What a histidine kinase surface asks of a small binder

The target is a histidine kinase from Pseudorhodobacter sp. MZDSW-24AT, possibly just one domain of it.

Target sequence: MIDWSRVQELKTEIGADDFFDVIDVFLQETDAVVARLPNLSDPQSLANDLHFLKGSALNLGFAELAEICQDGEKLMASGVEEMSAQAILDVYARSRRAFLGGIGILAA

Starting binder sequence: SAQAEFARRFAEQLLEILRRRSLRERGEAGLRRYDRQRRRAERRIAEIPPERLSFDAVLALFREARRALFD

Every structure, contact and ranking below, whether up, down or unchanged, is a computed estimate and not a measurement.

What happens if R21 on the binder's first helix becomes isoleucine, R21I? In the starting design, which is the first running best, R21 packs on the target's D17 and forms salt bridges with D17 and D18. The mutant ranks lower, so the starting design stays. I21 has no reliably modelled position. The likely reason is charge: isoleucine is greasy and neutral, and cannot pair with two acids.

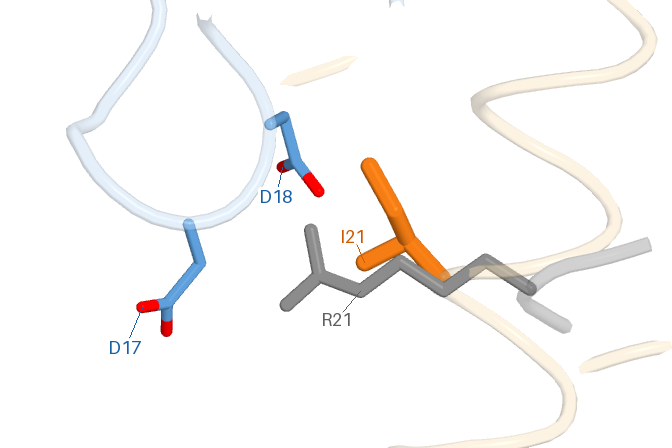
R21I on the binder, with the old side chain in gray, the new one in orange and the target's D17 and D18 in blue. Throughout, dashed lines are the polar contacts of just the one model drawn; a bond that most other predictions lack is treated as absent in the text.

Can a larger, aromatic residue do better in the middle of helix 1? The mutation is Q13Y, and Q13 packs on the target's V25. This mutant ranks lower and is dropped. Y13 still packs on V25, but the binder's L59, F62 and R66 each lose a contact with the target. Perhaps the bulkier ring disturbs its surroundings.

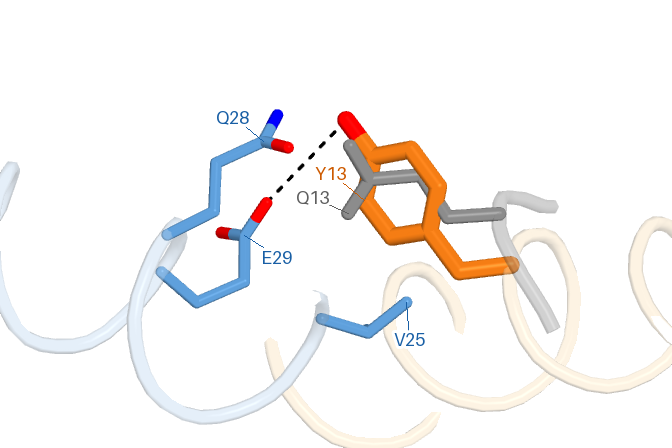
Q13Y on the binder, shown with the target's V25, Q28 and E29.

What do two aromatic swaps do together, F6Y on helix 1 and F55W on helix 3? F6 packs on the target's V33, R36 and F52, while F55 packs on F26, F52 and S56. The double mutant ranks higher and becomes the running best. Y6 keeps F52 and adds H-bonds to R36 and D49; W55 keeps F26 and F52. The tyrosine's hydroxyl, able to H-bond beside polar neighbors, may help, but the pair was tested together, so neither mutation can claim the gain.

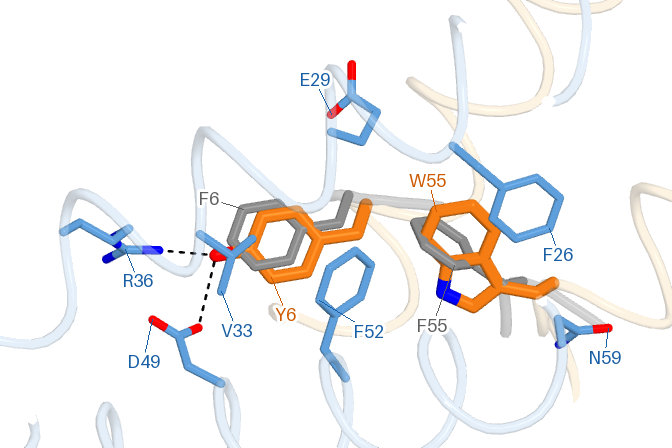
F6Y and F55W on the binder, shown with the target's F26, E29, V33, R36, D49, F52 and N59.

Is a long charged side chain needed near the end of helix 3? R66S tests this. R66 has a salt bridge with the target's D18, packs on it, and H-bonds to the backbone of I14. The mutant ranks higher and is carried forward. S66 keeps only an H-bond to D18, while the neighboring F62 now packs on D18 and R63 on I14. A lost salt bridge would not suggest a gain, so the contacts explain this only in part; a small polar residue may simply leave its neighbors more room.

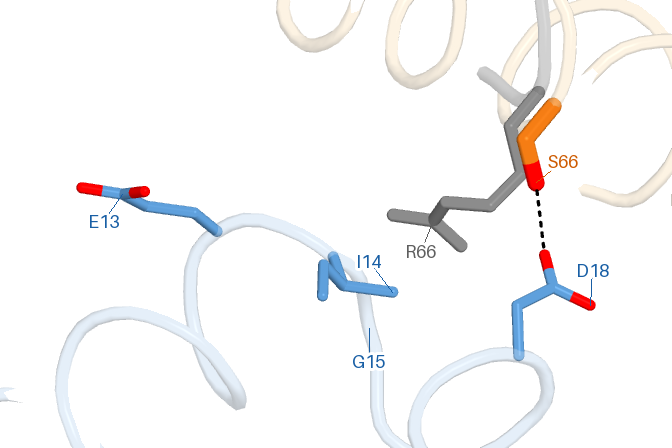
R66S on the binder, shown with the target's E13, I14, G15 and D18.

Will lysine serve in place of arginine at position 21, if L59 on helix 3 is also trimmed to threonine? The mutations are R21K and L59T. R21 bridges to the target's D17 and D18, and L59 makes only marginal contact with L10 and I14. The double mutant ranks lower, and the running best stands. K21 keeps the bridge to D18 but not the one to D17, and T59 just grazes I14. Losing half the charge pairing may matter, though the pair cannot separate that from the loss of a greasy side chain.

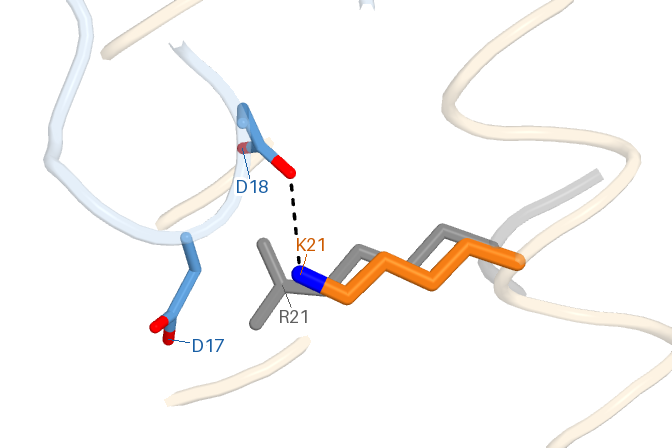
R21K on the binder, shown with the target's D17 and D18.

What if a greasy residue facing acids becomes a positive one? In I17K, the old I17 on helix 1 packs on the target's D21 and V22. The mutant ranks higher and is the new running best. K17 packs on D21, D24 and V25 and forms a salt bridge with D24. Opposite charge is the likely benefit here, since lysine can pair with an acid and isoleucine cannot.

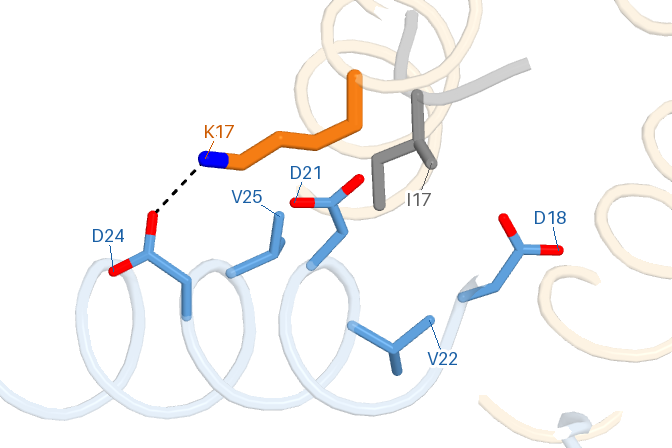
I17K on the binder, shown with the target's D18, D21, V22, D24 and V25.

Would a greasy side chain at position 13 make more of V25? The mutation is Q13L, and Q13 packs on that target valine. The mutant ranks lower and is set aside. L13 packs on V25 and also on E29, yet Y6 loses its packing on N48 and its H-bond to the backbone of D49. Leucine offers nothing polar to the acid E29, which may be part of the cost.

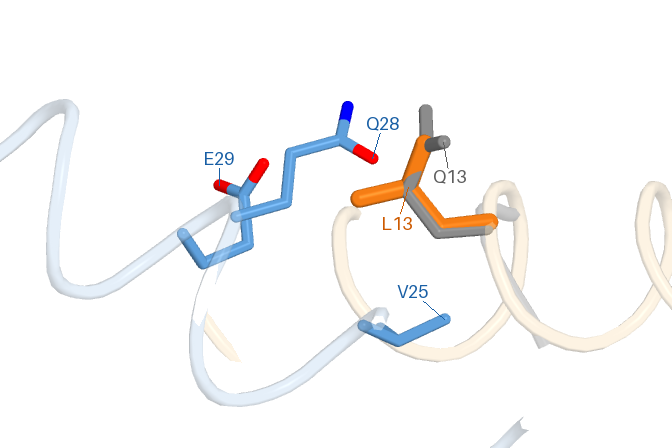
Q13L on the binder, shown with the target's V25, Q28 and E29.

How much does the Y6 ring matter, if L14 changes with it? The mutations are Y6I and L14F, both on helix 1. Y6 packs on the target's N48 and F52 and H-bonds to D49 through both its side chain and its backbone; L14 packs on V22 and V25. The double mutant ranks far lower, leaving the running best in place. I6 keeps only F52, whereas F14 holds both valines. Isoleucine cannot replace tyrosine's H-bonds, a likely cause, though L14F may share the blame.

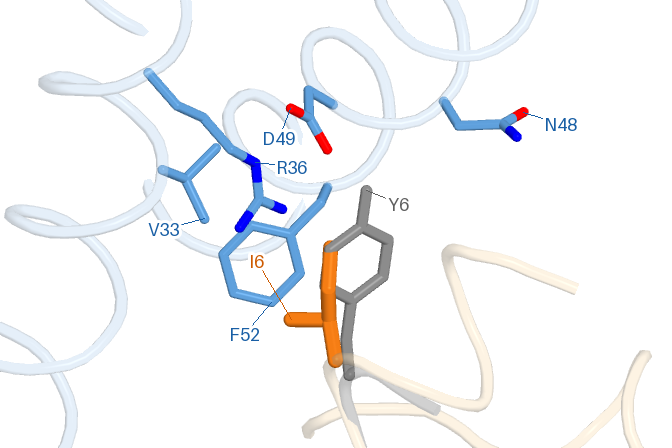
Y6I on the binder, shown with the target's V33, R36, N48, D49 and F52.

What if the charge at position 21 is reversed? The mutation is R21E, and in the running best R21 makes a salt bridge with the target's D18. The mutant ranks far lower and is not kept. E21 has no dependable modelled position. Like charges repel, so an acid facing this acidic patch is probably unfavorable.

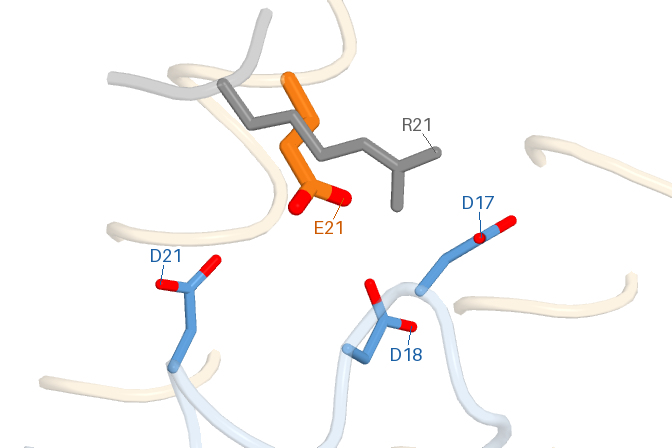
R21E on the binder, shown with the target's D17, D18 and D21.

Can a polar but non-aromatic residue stand in for Y6? Y6Q is tried alongside L18G, also on helix 1. Y6 has the N48, D49 and F52 contacts already described, and L18 has no steady contact with the target. The double mutant ranks far lower, so nothing changes in the running best. Neither new residue is placed with confidence. Glutamine can H-bond but lacks a ring to set against F52; glycine, for its part, tends to loosen helices. Either could be responsible.

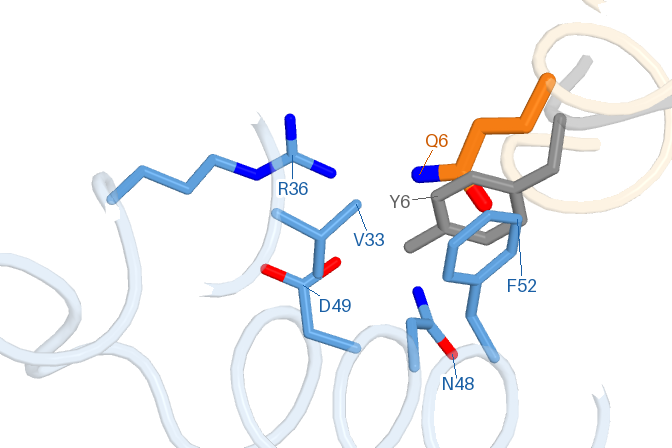
Y6Q on the binder, shown with the target's V33, R36, N48, D49 and F52.

Does F10 need to be aromatic, or merely greasy? F10M asks this directly. F10, on helix 1, packs on the target's V25 and F26. The mutant ranks far lower and is discarded. M10 packs on V25, E29 and F52 but loses F26, and K17 no longer packs on D24. The count of neighbors does not explain so large a drop; loss of the aromatic ring beside F26 is a plausible reason.

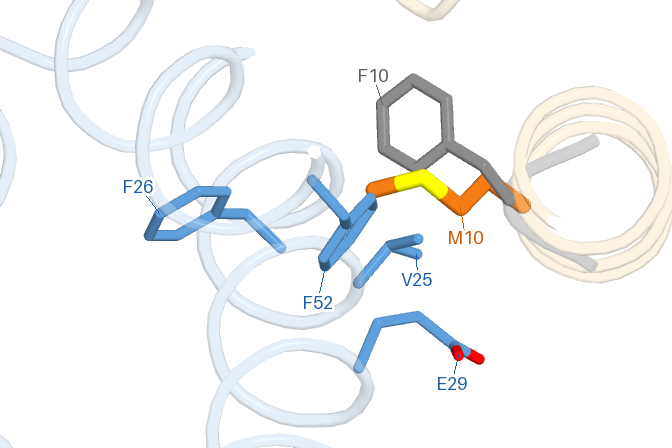
F10M on the binder, shown with the target's V25, F26, E29 and F52.

What becomes of the start of helix 1 under Q3D and R9T? Q3 H-bonds to the backbone of the target's N48 and packs on H51, while R9 packs on E29 and forms a salt bridge with it. The double mutant ranks lower, and the running best remains. D3 H-bonds to H51 but gives up N48, and T9 hardly reaches E29. Threonine has no charge to pair with that acid, a likely loss, but the two mutations are not separated.

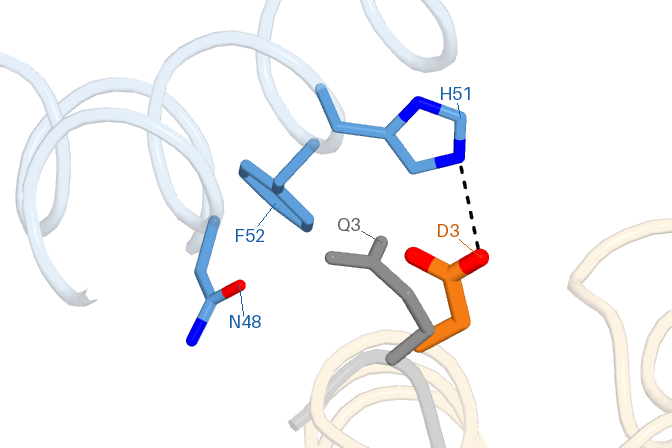
Q3D on the binder, shown with the target's N48, H51 and F52.

Could position 13 take a positive charge while W55 becomes smaller and polar? The mutations are Q13R and W55Q. Q13 packs on the target's V25, and W55 packs on F26, E29, F52 and S56. The double mutant ranks higher and becomes the running best. R13 keeps V25 and adds a salt bridge with E29; Q55 keeps F26 and F52 and H-bonds to S56; the binder's D56 gains an H-bond to N59. Both changes add polar pairing, but this mutant alone cannot divide the credit.

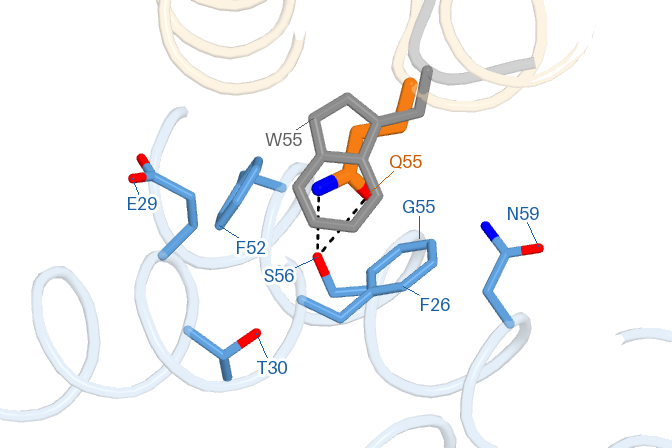
W55Q on the binder, shown with the target's F26, E29, T30, F52, G55, S56 and N59.

Is there room for an aromatic ring at position 66, with Q3 cut back to alanine? The mutations are Q3A and S66Y. Q3 touches the target's N48 and H51, and S66 H-bonds to D18. The double mutant ranks far lower and goes no further. Neither A3 nor Y66 has a trustworthy position. Alanine cannot make Q3's side-chain H-bond, and tyrosine is much larger than serine; which of these weighs more is unknown.

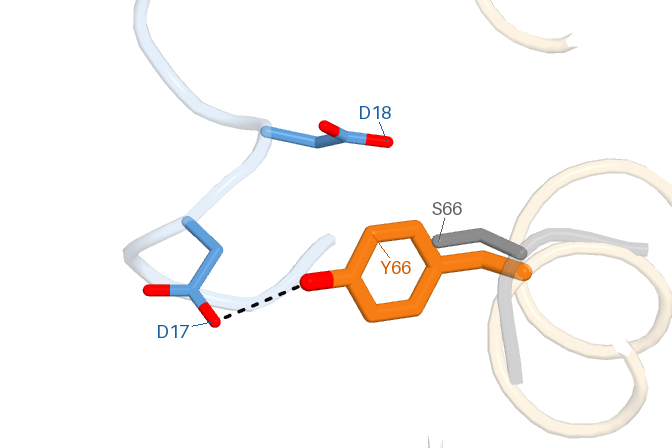
S66Y on the binder, shown with the target's D17 and D18.

What do two new acids do, F10E on helix 1 and R63E on helix 3? F10 packs on the target's V25 and F26; R63 packs on E13 and I14 and H-bonds to the backbone of both. The double mutant ranks far lower, and the running best holds. Neither glutamate is confidently placed. A charge is a poor match for greasy V25 and F26, and an acid is a poor match for E13, so either mutation could hurt.

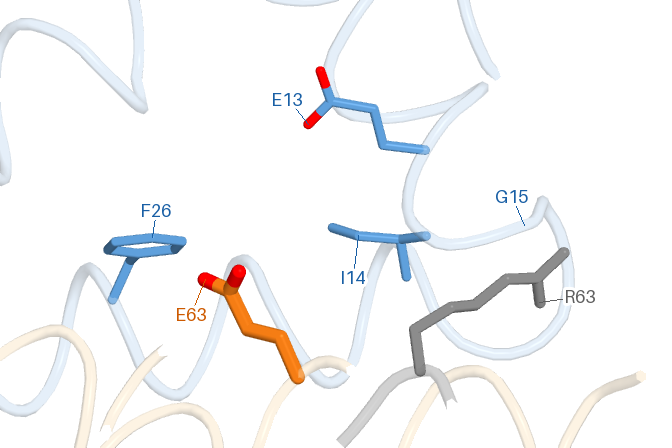
R63E on the binder, with the variant laid onto the earlier design's pose, shown with the target's E13, I14, G15 and F26.

Can Y6 become charged while K17 becomes aromatic? The mutations are Y6R and K17Y. Y6 packs on the target's N48, D49 and F52 and H-bonds to R36 and D49; K17 has its salt bridge with D24. The double mutant ranks far lower and is rejected. R6 gains a salt bridge with D49 but sits near R36, also positive, and Y17 H-bonds to D18 and D21 without a charge to pair with D24. Like charges at one site and a lost pair at the other may both contribute.

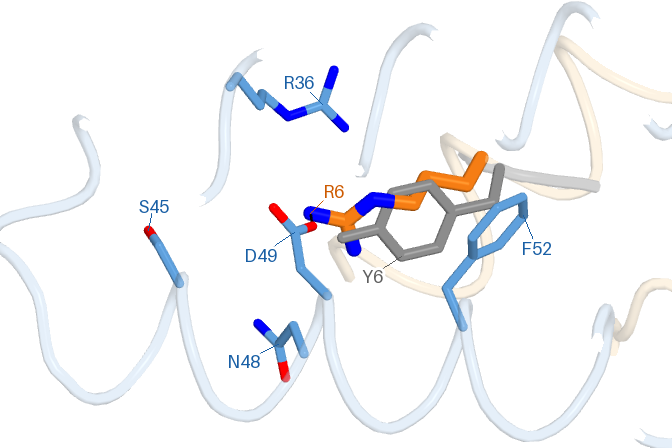
Y6R on the binder, shown with the target's R36, S45, N48, D49 and F52.

Does the arginine at position 13 earn its place? R13Q returns it to glutamine while leaving Q55 alone. R13 packs on the target's V25 and forms a salt bridge with E29. The mutant ranks level with the running best, which is kept unchanged. Q13 still packs on V25 and H-bonds to Q28. The salt bridge therefore seems to add little, which suggests that W55Q supplied most of the earlier predicted gain.

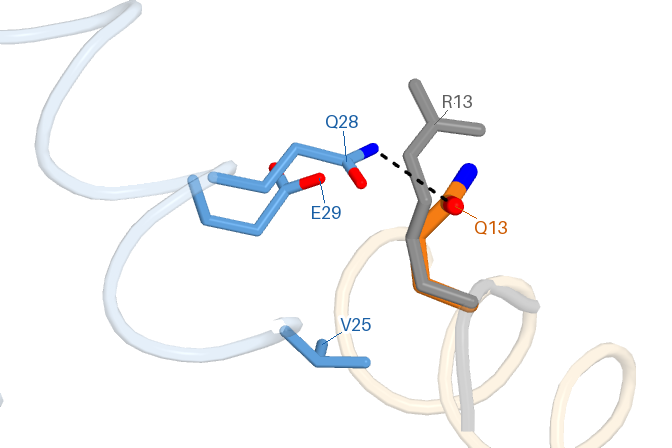
R13Q on the binder, shown with the target's V25, Q28 and E29.

Will lysine do at position 9, with a larger residue at 14? The mutations are R9K and L14F. R9 packs on the target's E29 and bridges to it, despite lying near the positive R36; L14 packs on V22 and V25. The double mutant ranks far lower, so the running best stays. K9 loses E29 but remains near R36, while F14 keeps both valines. An unpaired positive charge near another is a likely problem, though the bulk of F14 cannot be cleared.

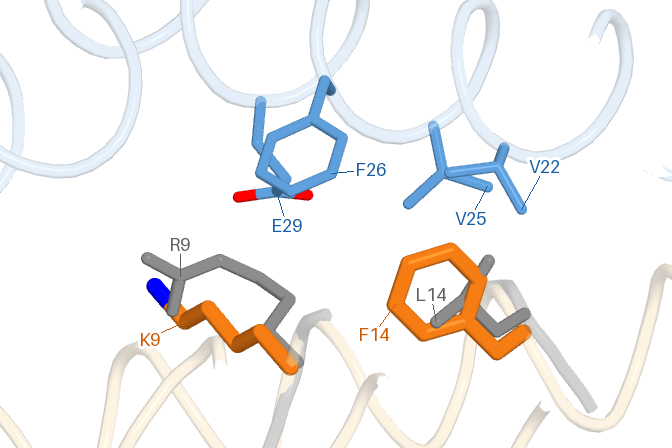
L14F and R9K on the binder, shown with the target's V22, V25, F26 and E29.

Finally, can helix 3 accept more polar residues at L59Y and F62N? L59 packs on the target's F26, and F62 on D18 and V22. The double mutant ranks far lower and is not adopted. Neither new side chain has a credible position. Asparagine is small and polar, a poor substitute for phenylalanine beside V22, but the share due to each mutation is unknown.

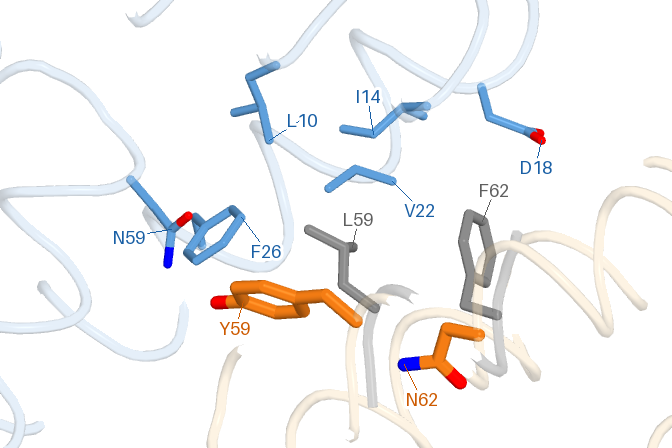
L59Y and F62N on the binder, with the variant laid onto the earlier design's pose, shown with the target's L10, I14, D18, V22, F26 and N59.

The overall best is the mutant that brought in Q13R and W55Q. It differs from the starting design by F6Y, Q13R, I17K, F55Q and R66S, and ranks far higher than that design.

Final binder sequence: SAQAEYARRFAERLLEKLRRRSLRERGEAGLRRYDRQRRRAERRIAEIPPERLSQDAVLALFREASRALFD

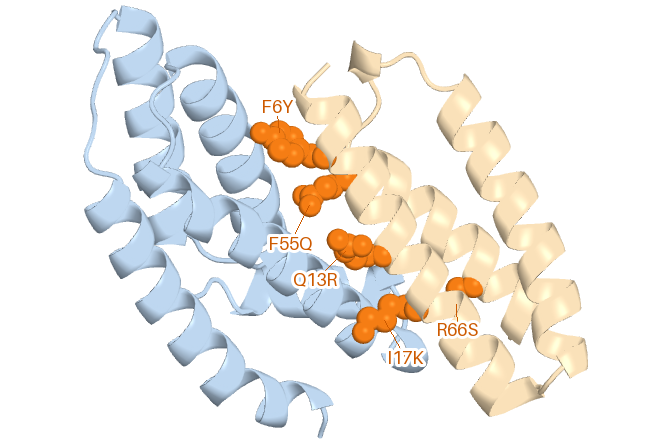
The whole final complex, with the target in pale blue, the binder in pale orange and the side chains that differ from the start as orange spheres.

What, then, do the predictions favor against this target? Its acidic stretch calls for positive charge from helix 1: arginine at 21, facing D17 and D18, where isoleucine and glutamate both rank lower alone and lysine does so in a pair; and lysine at 17, near D24. Arginine at 9, facing E29, also looks useful, though it was only changed in pairs. Position 13 is more tolerant: arginine and glutamine rank alike, while tyrosine and leucine rank lower.

The greasy patch around V22, V25 and F26 favors phenylalanine at 10, where even methionine ranks far lower. Leucine at 14 and 59 and phenylalanine at 62 fit the same patch, but their replacements were tested only in pairs. Tyrosine at 6 combines a ring for F52 with H-bonds to R36 and D49; isoleucine, glutamine and arginine all appear in mutants that rank far lower, each with a second mutation. Glutamine at 3 and arginine at 63 look worth keeping, with the same doubt.

On helix 3, small or mid-sized polar residues do well: serine at 66 near D18, and glutamine at 55 near S56. The things to avoid are acids facing the target's acids, charge set against its greasy patch, and the assumption that more contacts or another salt bridge must mean a better predicted binder.